Interviewer: The surface in question is a largely helical patch on holo-[acyl-carrier-protein] synthase from Bacillota, where aromatic rings and prolines lie among charged side chains.

The target sequence is: MIFGIGTDIFLMSRIAKQAISDGDPFIMRSYTEKERKESKNHNNLEIYYATRFSAKEAVYKSISKIGLEFRPEEIEILCDLDGCPRVFLYGKTEQALSQKTSKKYAVFISISYDTEYCSTFAVAEIF

The starting minibinder, 73 residues long, is: MNEFEKALEKLRALRAEVAPLSPDLKAIAADYMYRVFMLYMRVKDDPPAFRRGEKRAKEMVREAEREVEEARQ

Predicted structure:
């Protein structure tokens, strides 16, 4: 059963206004260590960070019924071995969703972008 | 420019001004930049909330300036 859906459209250059450098407080606060490590395998950090931030927002919208504010550091987006983006939830976000769904949920995302914008979709399911 | 973009520009200028003086002062300005950006992301799709958010962003700049001044003393 669909718990919720979320989408986000993001002008990717807006992420650069937060500074995309190692140790920048925005990057340290909004992304996990694993995401920051994964970014080093990408030749365009603006695209990497912008698409993942937009995906975190889409995921949040898909589960916003849990009643918490957006906590991007708790929504991790990593590619699996096949290059597919996967969602991992932590902290208060994970706890609230598990409580609301009795731990029987899955969250899926899709990411697309061109030269200026990215578009991201998320579907949260309960079983 | 909307008020969020104006606020971020002012906070970036504040950060640049104080960064040579102290890591702690730099951190205050950076924290306010983060908080303004996060507010924008929360309200950008909701016009009434966006208008309230613009007023709040202006206030946050003033708060950042006061907090930096207090920390310098």
């Amino acid at each position: 059963m669909i718990f919720g859906i979320g989408t986000d459209i993001f002008l990717m250059s807006r992420i650069a206004k937060q500074a995309i450098s190692d140790g920048d407080p925005f990057i340290m606060r909004s992304y996990t260590e694993k995401e920051r490590k994964e970014s080093k395998n990408h030749n365009n950090l603006e695209i990497y960070y912008a698409t993942r931030f937009s995906a975190k927002e889409a995921v949040y919208k898909s589960i916003s019924k849990i009643g918490l504010e957006f906590r991007p550091e708790e929504i991790e987006i990593l590619c699996d071995l096949d290059g597919c983006p996967r969602v991992f939830l932590y902290g208060k976000t994970e706890q609230a969703l598990s409580q609301k769904t009795s731990k029987k949920y899955a969250v899926f995302i899709s990411i697309s972008y061109d030269t200026e914008y990215c578009s991201t979709f998320a579907v949260a399911e309960i079983f | 420019m909307n008020e969020f973009e104006k606020a971020l520009e002012k906070l970036r200028a504040l950060r640049a001004e104080v960064a040579p003086l102290s890591p702690d002062l730099k951190a205050i300005a950076a924290d306010y930049m983060y908080r303004v950006f996060m507010l924008y992301m929360r309200v950008k799709d909701d016009p009434p909330a966006f208008r309230r958010g613009e007023k709040r962003a202006k206030e946050m700049v003033r708060e950042a300036e006061r907090e930096v001044e207090e920390a310098r003393q």

What is the evidence here?

Designer: Every structure and outcome is a computed prediction about the interface, unsupported by experiment. Each candidate is built on and compared with the baseline, the best design so far. Initially that is the starting design, which has no reliable placement on the target.

Interviewer: What does Y34L/F37W/M41I do in the binder's second helix?

Designer: The old residues have no trustworthy contacts. The predicted effect is negative. This candidate cannot be placed reliably either, so contacts offer no explanation.

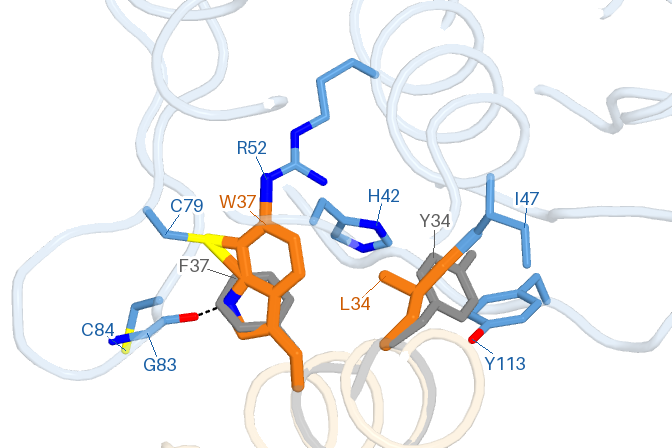
F37W and Y34L near target H42, I47 and R52, with the old binder laid onto the new pose, old side chains gray, new ones orange and target residues blue. These views use one predicted model apiece and draw its polar contacts as dashes; the description keeps to bonds found in a majority of the models.

Interviewer: And E5A/Y40L, in the first and second helices?

Designer: Neither old residue has a known partner. The pair is predicted to be deleterious, and with the pose still uncertain, the cause is unclear.

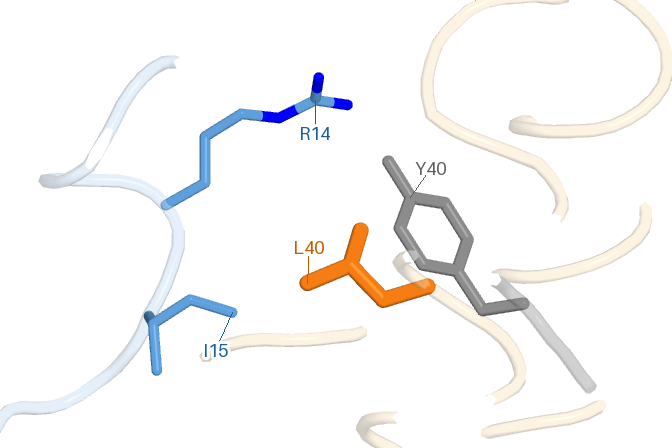
Y40L with target R14 and I15.

Interviewer: What about A30E/K44P/E65L, in the second helix, the following loop and the third helix?

Designer: Again there are no dependable earlier contacts. This candidate is predicted to strengthen binding greatly and becomes the baseline. The binder now has a defined pose: E30 rests against target P25, P44 grazes target R14, and L65 has no lasting partner. Proline may stiffen the loop, but no single replacement can take the credit.

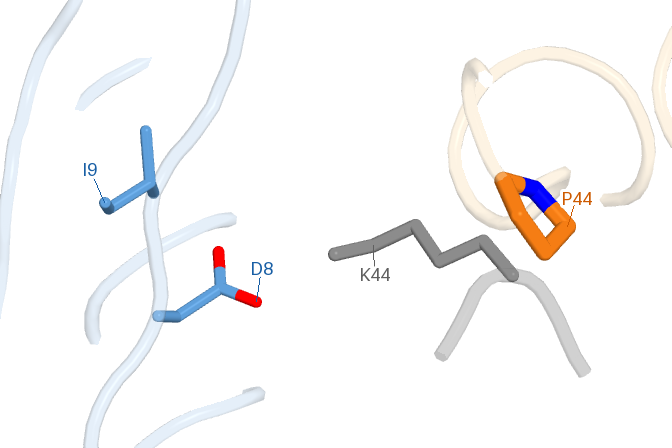
K44P with target D8 and I9.

Interviewer: How does L8A/Y34E compare?

Designer: L8, in the first helix, brushes target Q18, while Y34 lies against target P25, F26 and R29. The predicted effect is strongly negative. The pose becomes uncertain, plausibly because glutamate cannot supply the broad packing face of an aromatic ring. Shortening L8 may also loosen the binder's fold.

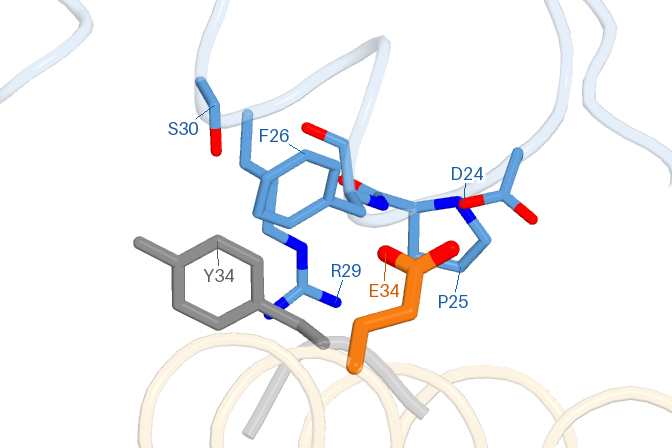
Y34E laid onto the earlier pose, near target P25, F26 and R29.

Interviewer: What happens with M33L/M38L/V43Q?

Designer: In the second helix, M33 touches target P25, and M38 reaches target F26, F53 and P72. The loop's V43 hydrogen-bonds through its backbone to target R14. The candidate is predicted to weaken binding substantially. L33 keeps its contact, but L38 retains only target F53. Q43 disengages, and a backbone bond to target R14 passes from binder Y40 to M41. Branched leucine may lack methionine's reach among these rings.

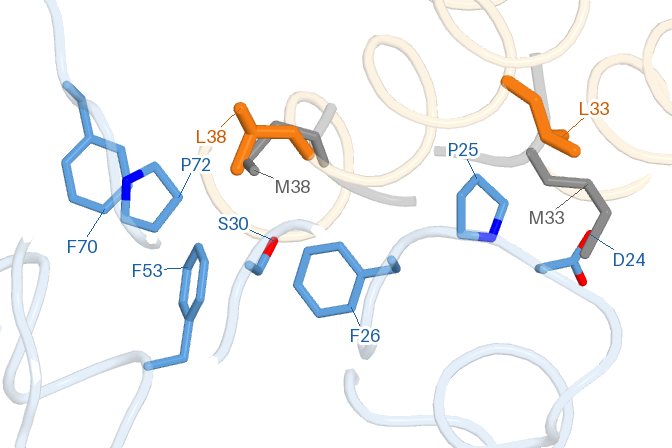
M38L and M33L with target P25, F26, F53 and P72.

Interviewer: And L8R/Y40H/F50L?

Designer: Y40 leans on target R14 and bonds to it through the backbone. L8 and the third helix's F50 only skim target Q18 and R14, respectively. The set is predicted to be highly deleterious, leaving no dependable pose. L8 and F50 may support the binder's own core, though losing Y40 could matter too.

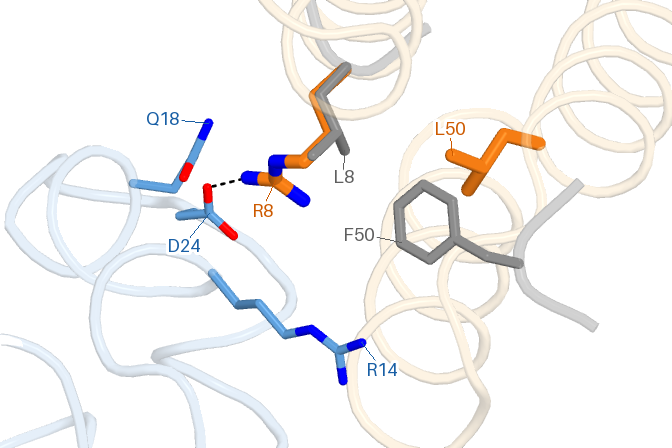
L8R and F50L with target R14, Q18 and D24.

Interviewer: What comes of F37Q/P44E?

Designer: F37 sits against target I15, Q18 and F26, and P44 grazes target R14. The predicted effect is positive, so both replacements enter the baseline. Q37 still contacts target F26 and adds a hydrogen bond to the backbone of target R14, while E44 remains peripheral. The directional amide bond may outweigh the lost packing, although its contribution is not isolated.

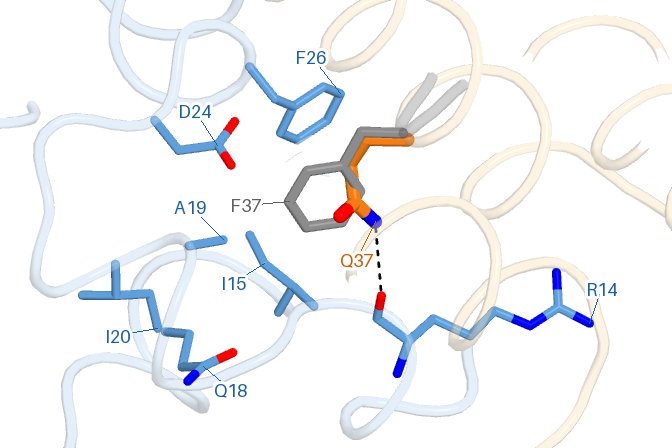
F37Q with target R14, I15, Q18 and F26.

Interviewer: How does Y34R/Y40V/R42F fare?

Designer: Y34 covers target P25, F26 and R29, and Y40 holds target R14. R42, late in the second helix, lies against target F53 and F70 and forms a salt bridge with target E57. Predicted binding weakens sharply, and the binder loses its defined placement. Disturbing aromatic packing and a charge pair together probably removes too much support.

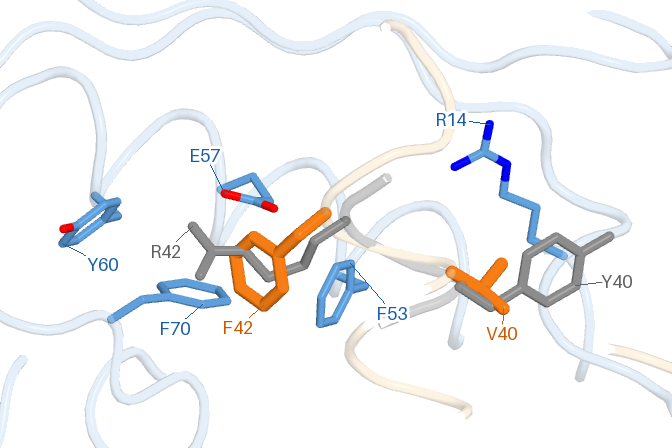
R42F and Y40V laid onto the earlier pose, near target R14, F53, E57 and F70.

Interviewer: What about R42N/V43T?

Designer: R42 engages target F53, E57 and F70, and V43 bonds to target R14. The pair is predicted to be deleterious. T43 preserves the backbone bond, but N42 scarcely reaches target E57. That suggests short, neutral asparagine replaces neither arginine's packing nor its charge.

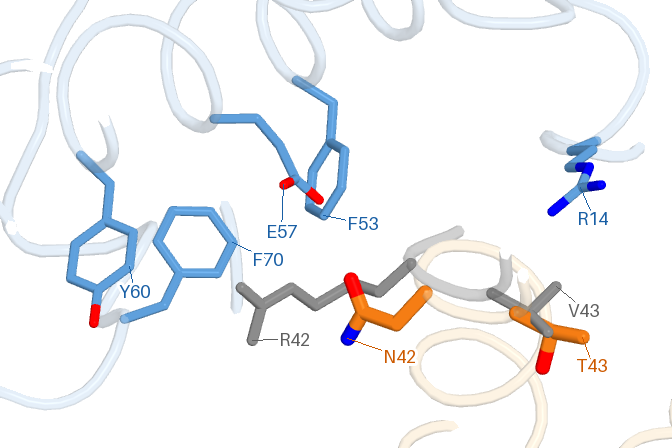
R42N and V43T with target R14, F53, E57 and F70.

Interviewer: And R15F/M38W/Y40E?

Designer: R15, in the first helix, skims target D22 through P25. M38 nestles among target F26, F53 and P72, and Y40 holds target R14. The predicted effect is negative and large. The binder shifts, with W38 contacting target F26, R29, F70 and P72 and hydrogen-bonding to target S30. Salt bridges form to target E69 and R71, but F15 and E40 have no steady partners, and binder E30, M33 and Y34 lose packing at target P25 or F26. Tryptophan's bulk may displace the helix just as its hold on target R14 loosens.

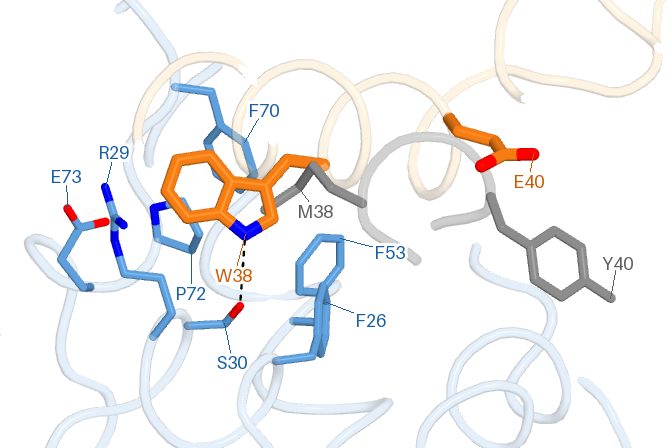
M38W and Y40E with target F26, R29, S30, F70 and P72.

Interviewer: What does Q37D/Y40W do?

Designer: Both old residues hydrogen-bond with target R14, and Q37 also touches target F26. The candidate is predicted to weaken binding greatly. W40 keeps tyrosine's contacts, but D37 loses the hydrogen bond and sits near target D24, where repulsion is likely. Binder E44 gains a salt bridge to target R14, while binder V43 and D45 lose their links to it.

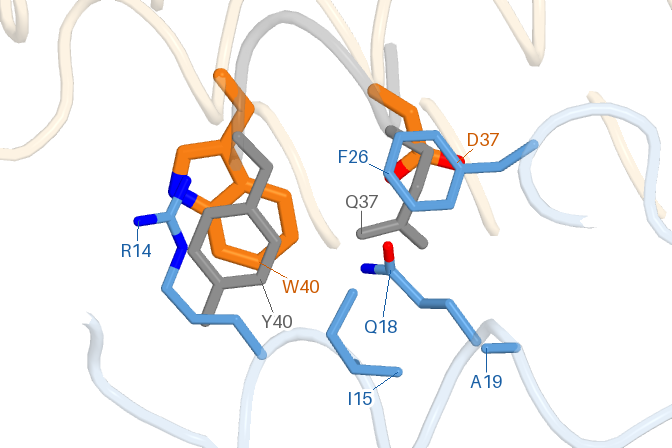
Q37D and Y40W with target R14, Q18 and F26.

Interviewer: How about R12H/Y40R/R42K?

Designer: R12, in the first helix, touches and hydrogen-bonds to target Q18. Y40 meets target R14, and R42 pairs with target E57. The predicted effect is negative. H12 bonds to target D24 and the backbone of target Q18, but R40 brings positive charge beside target R14, binder V43 loses its bond, and K42 makes no stable contact. Repulsion may contribute, and charge alone seems insufficient at position 42.

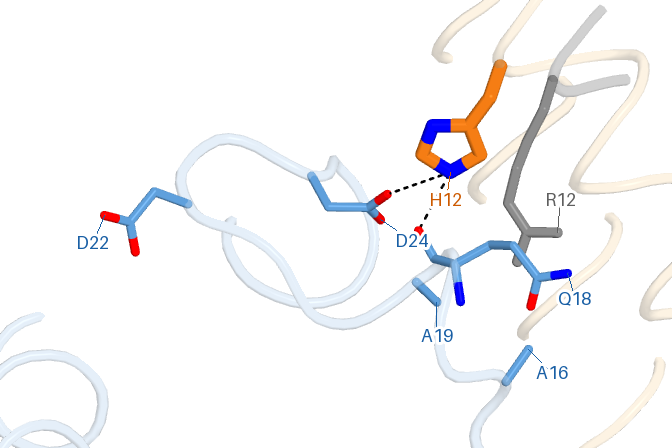
R12H with target Q18 and D24.

Interviewer: And E30D/Q37T/V68I?

Designer: E30 touches target P25, Q37 engages target R14 and F26, and V68, in the third helix, has no regular target partner. This combination is predicted to be deleterious. The packing survives and I68 stays uninvolved, but T37 lacks the hydrogen bond, probably because threonine is too short to reach the target backbone.

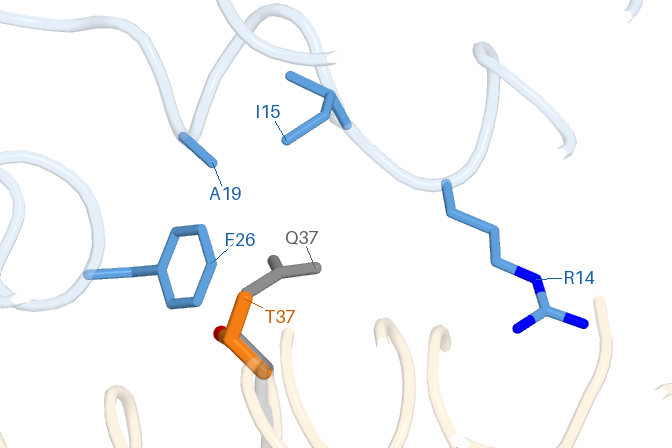
Q37T with target R14 and F26.

Interviewer: What follows from R15G/R42M/E44R?

Designer: R15 lightly meets target D22 through P25, E44 brushes target R14, and R42 engages target F53, E57 and F70. These replacements are predicted to weaken binding. M42 touches the same partners without the salt bridge, G15 loses contact, and R44 stays marginal. The missing charge pair is a plausible cause, though glycine may also destabilize the first helix.

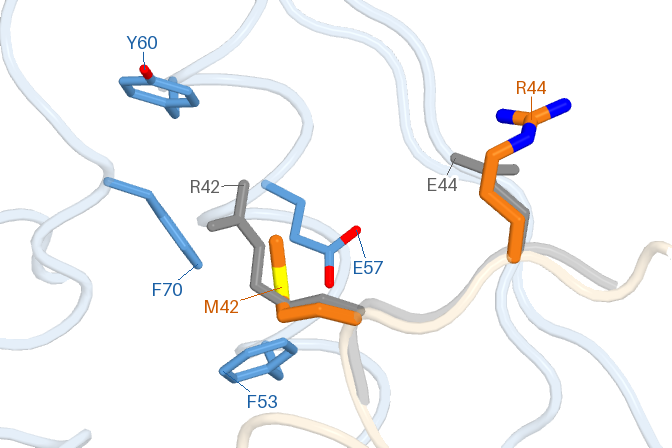
R42M and E44R with target F53, E57 and F70.

Interviewer: What about Y40D/V43I?

Designer: Both old residues bond to target R14 through their backbones, and Y40 also rests against it. The predicted effect is strongly negative. Those bonds persist and D40 gains a salt bridge, yet target R14 loses its packing with binder positions 40 and 41 and its bond to binder Q37. Enclosing this arginine appears more valuable than simply matching its charge.

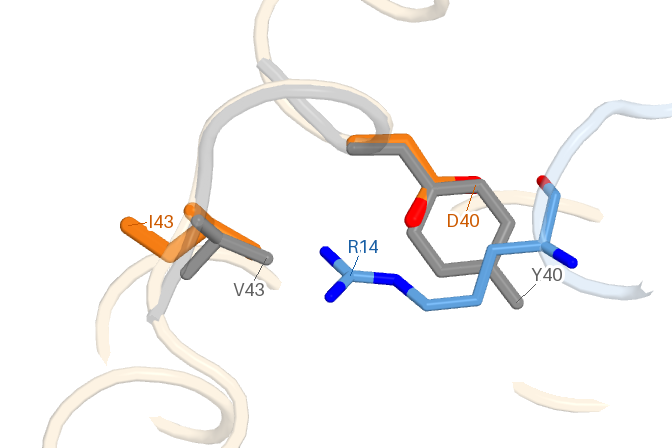
Y40D and V43I with target R14.

Interviewer: And E30Q/M33R/Y40L?

Designer: E30 and M33 touch target P25, and Y40 holds target R14. The candidate is predicted to be severely deleterious. Q30 and L40 preserve their positions' contacts, while R33 trades target P25 for a salt bridge with target D24. Lost nonpolar packing may matter, but the contacts do not fully explain so large a drop.

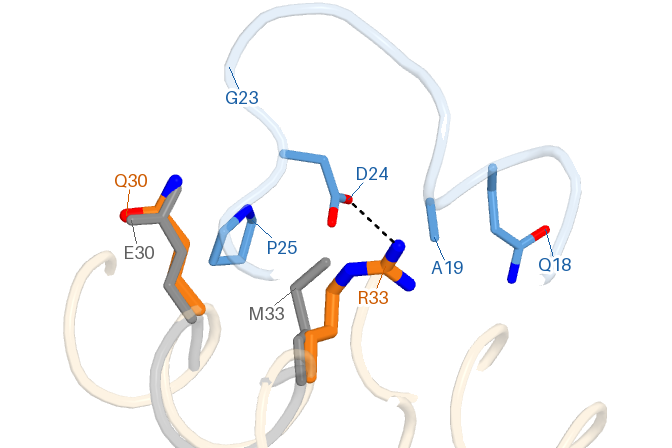
M33R and E30Q with target D24 and P25.

Interviewer: Which design is best overall?

Designer: The one carrying A30E/F37Q/K44E/E65L, with position 44 having passed through proline. It has a confidently modelled interface and is predicted to bind far better than the start.

Its sequence is: MNEFEKALEKLRALRAEVAPLSPDLKAIAEDYMYRVQMLYMRVEDDPPAFRRGEKRAKEMVREALREVEEARQ

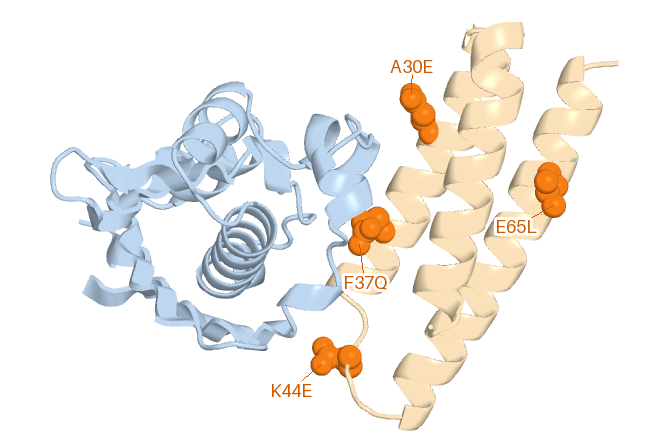
The final complex, with the target pale blue, the binder pale orange and side chains that differ from the start as orange spheres.

Interviewer: So what does this target want from a binder?

Designer: The predictions favor a helix that lays aromatic and flexible nonpolar side chains over the target's rings: M33 and Y34 at target P25, and M38 and M41 at target F26 and F53. Around these, binder E30 touches target P25, binder D31 pairs with target R29, and binder R12 bonds to target Q18. Arginine suits binder position 42, offering both packing and a salt bridge to target E57.

They also favor surrounding target R14 with a long, neutral amide at binder position 37, tyrosine at 40, backbone bonds from 40 and 43, and an acid at 45. They disfavor charges at 34 or 40, short side chains at 37, leucine or tryptophan at 38, and salt bridges gained at the expense of packing. Because every candidate combines replacements, each of these preferences remains an inference.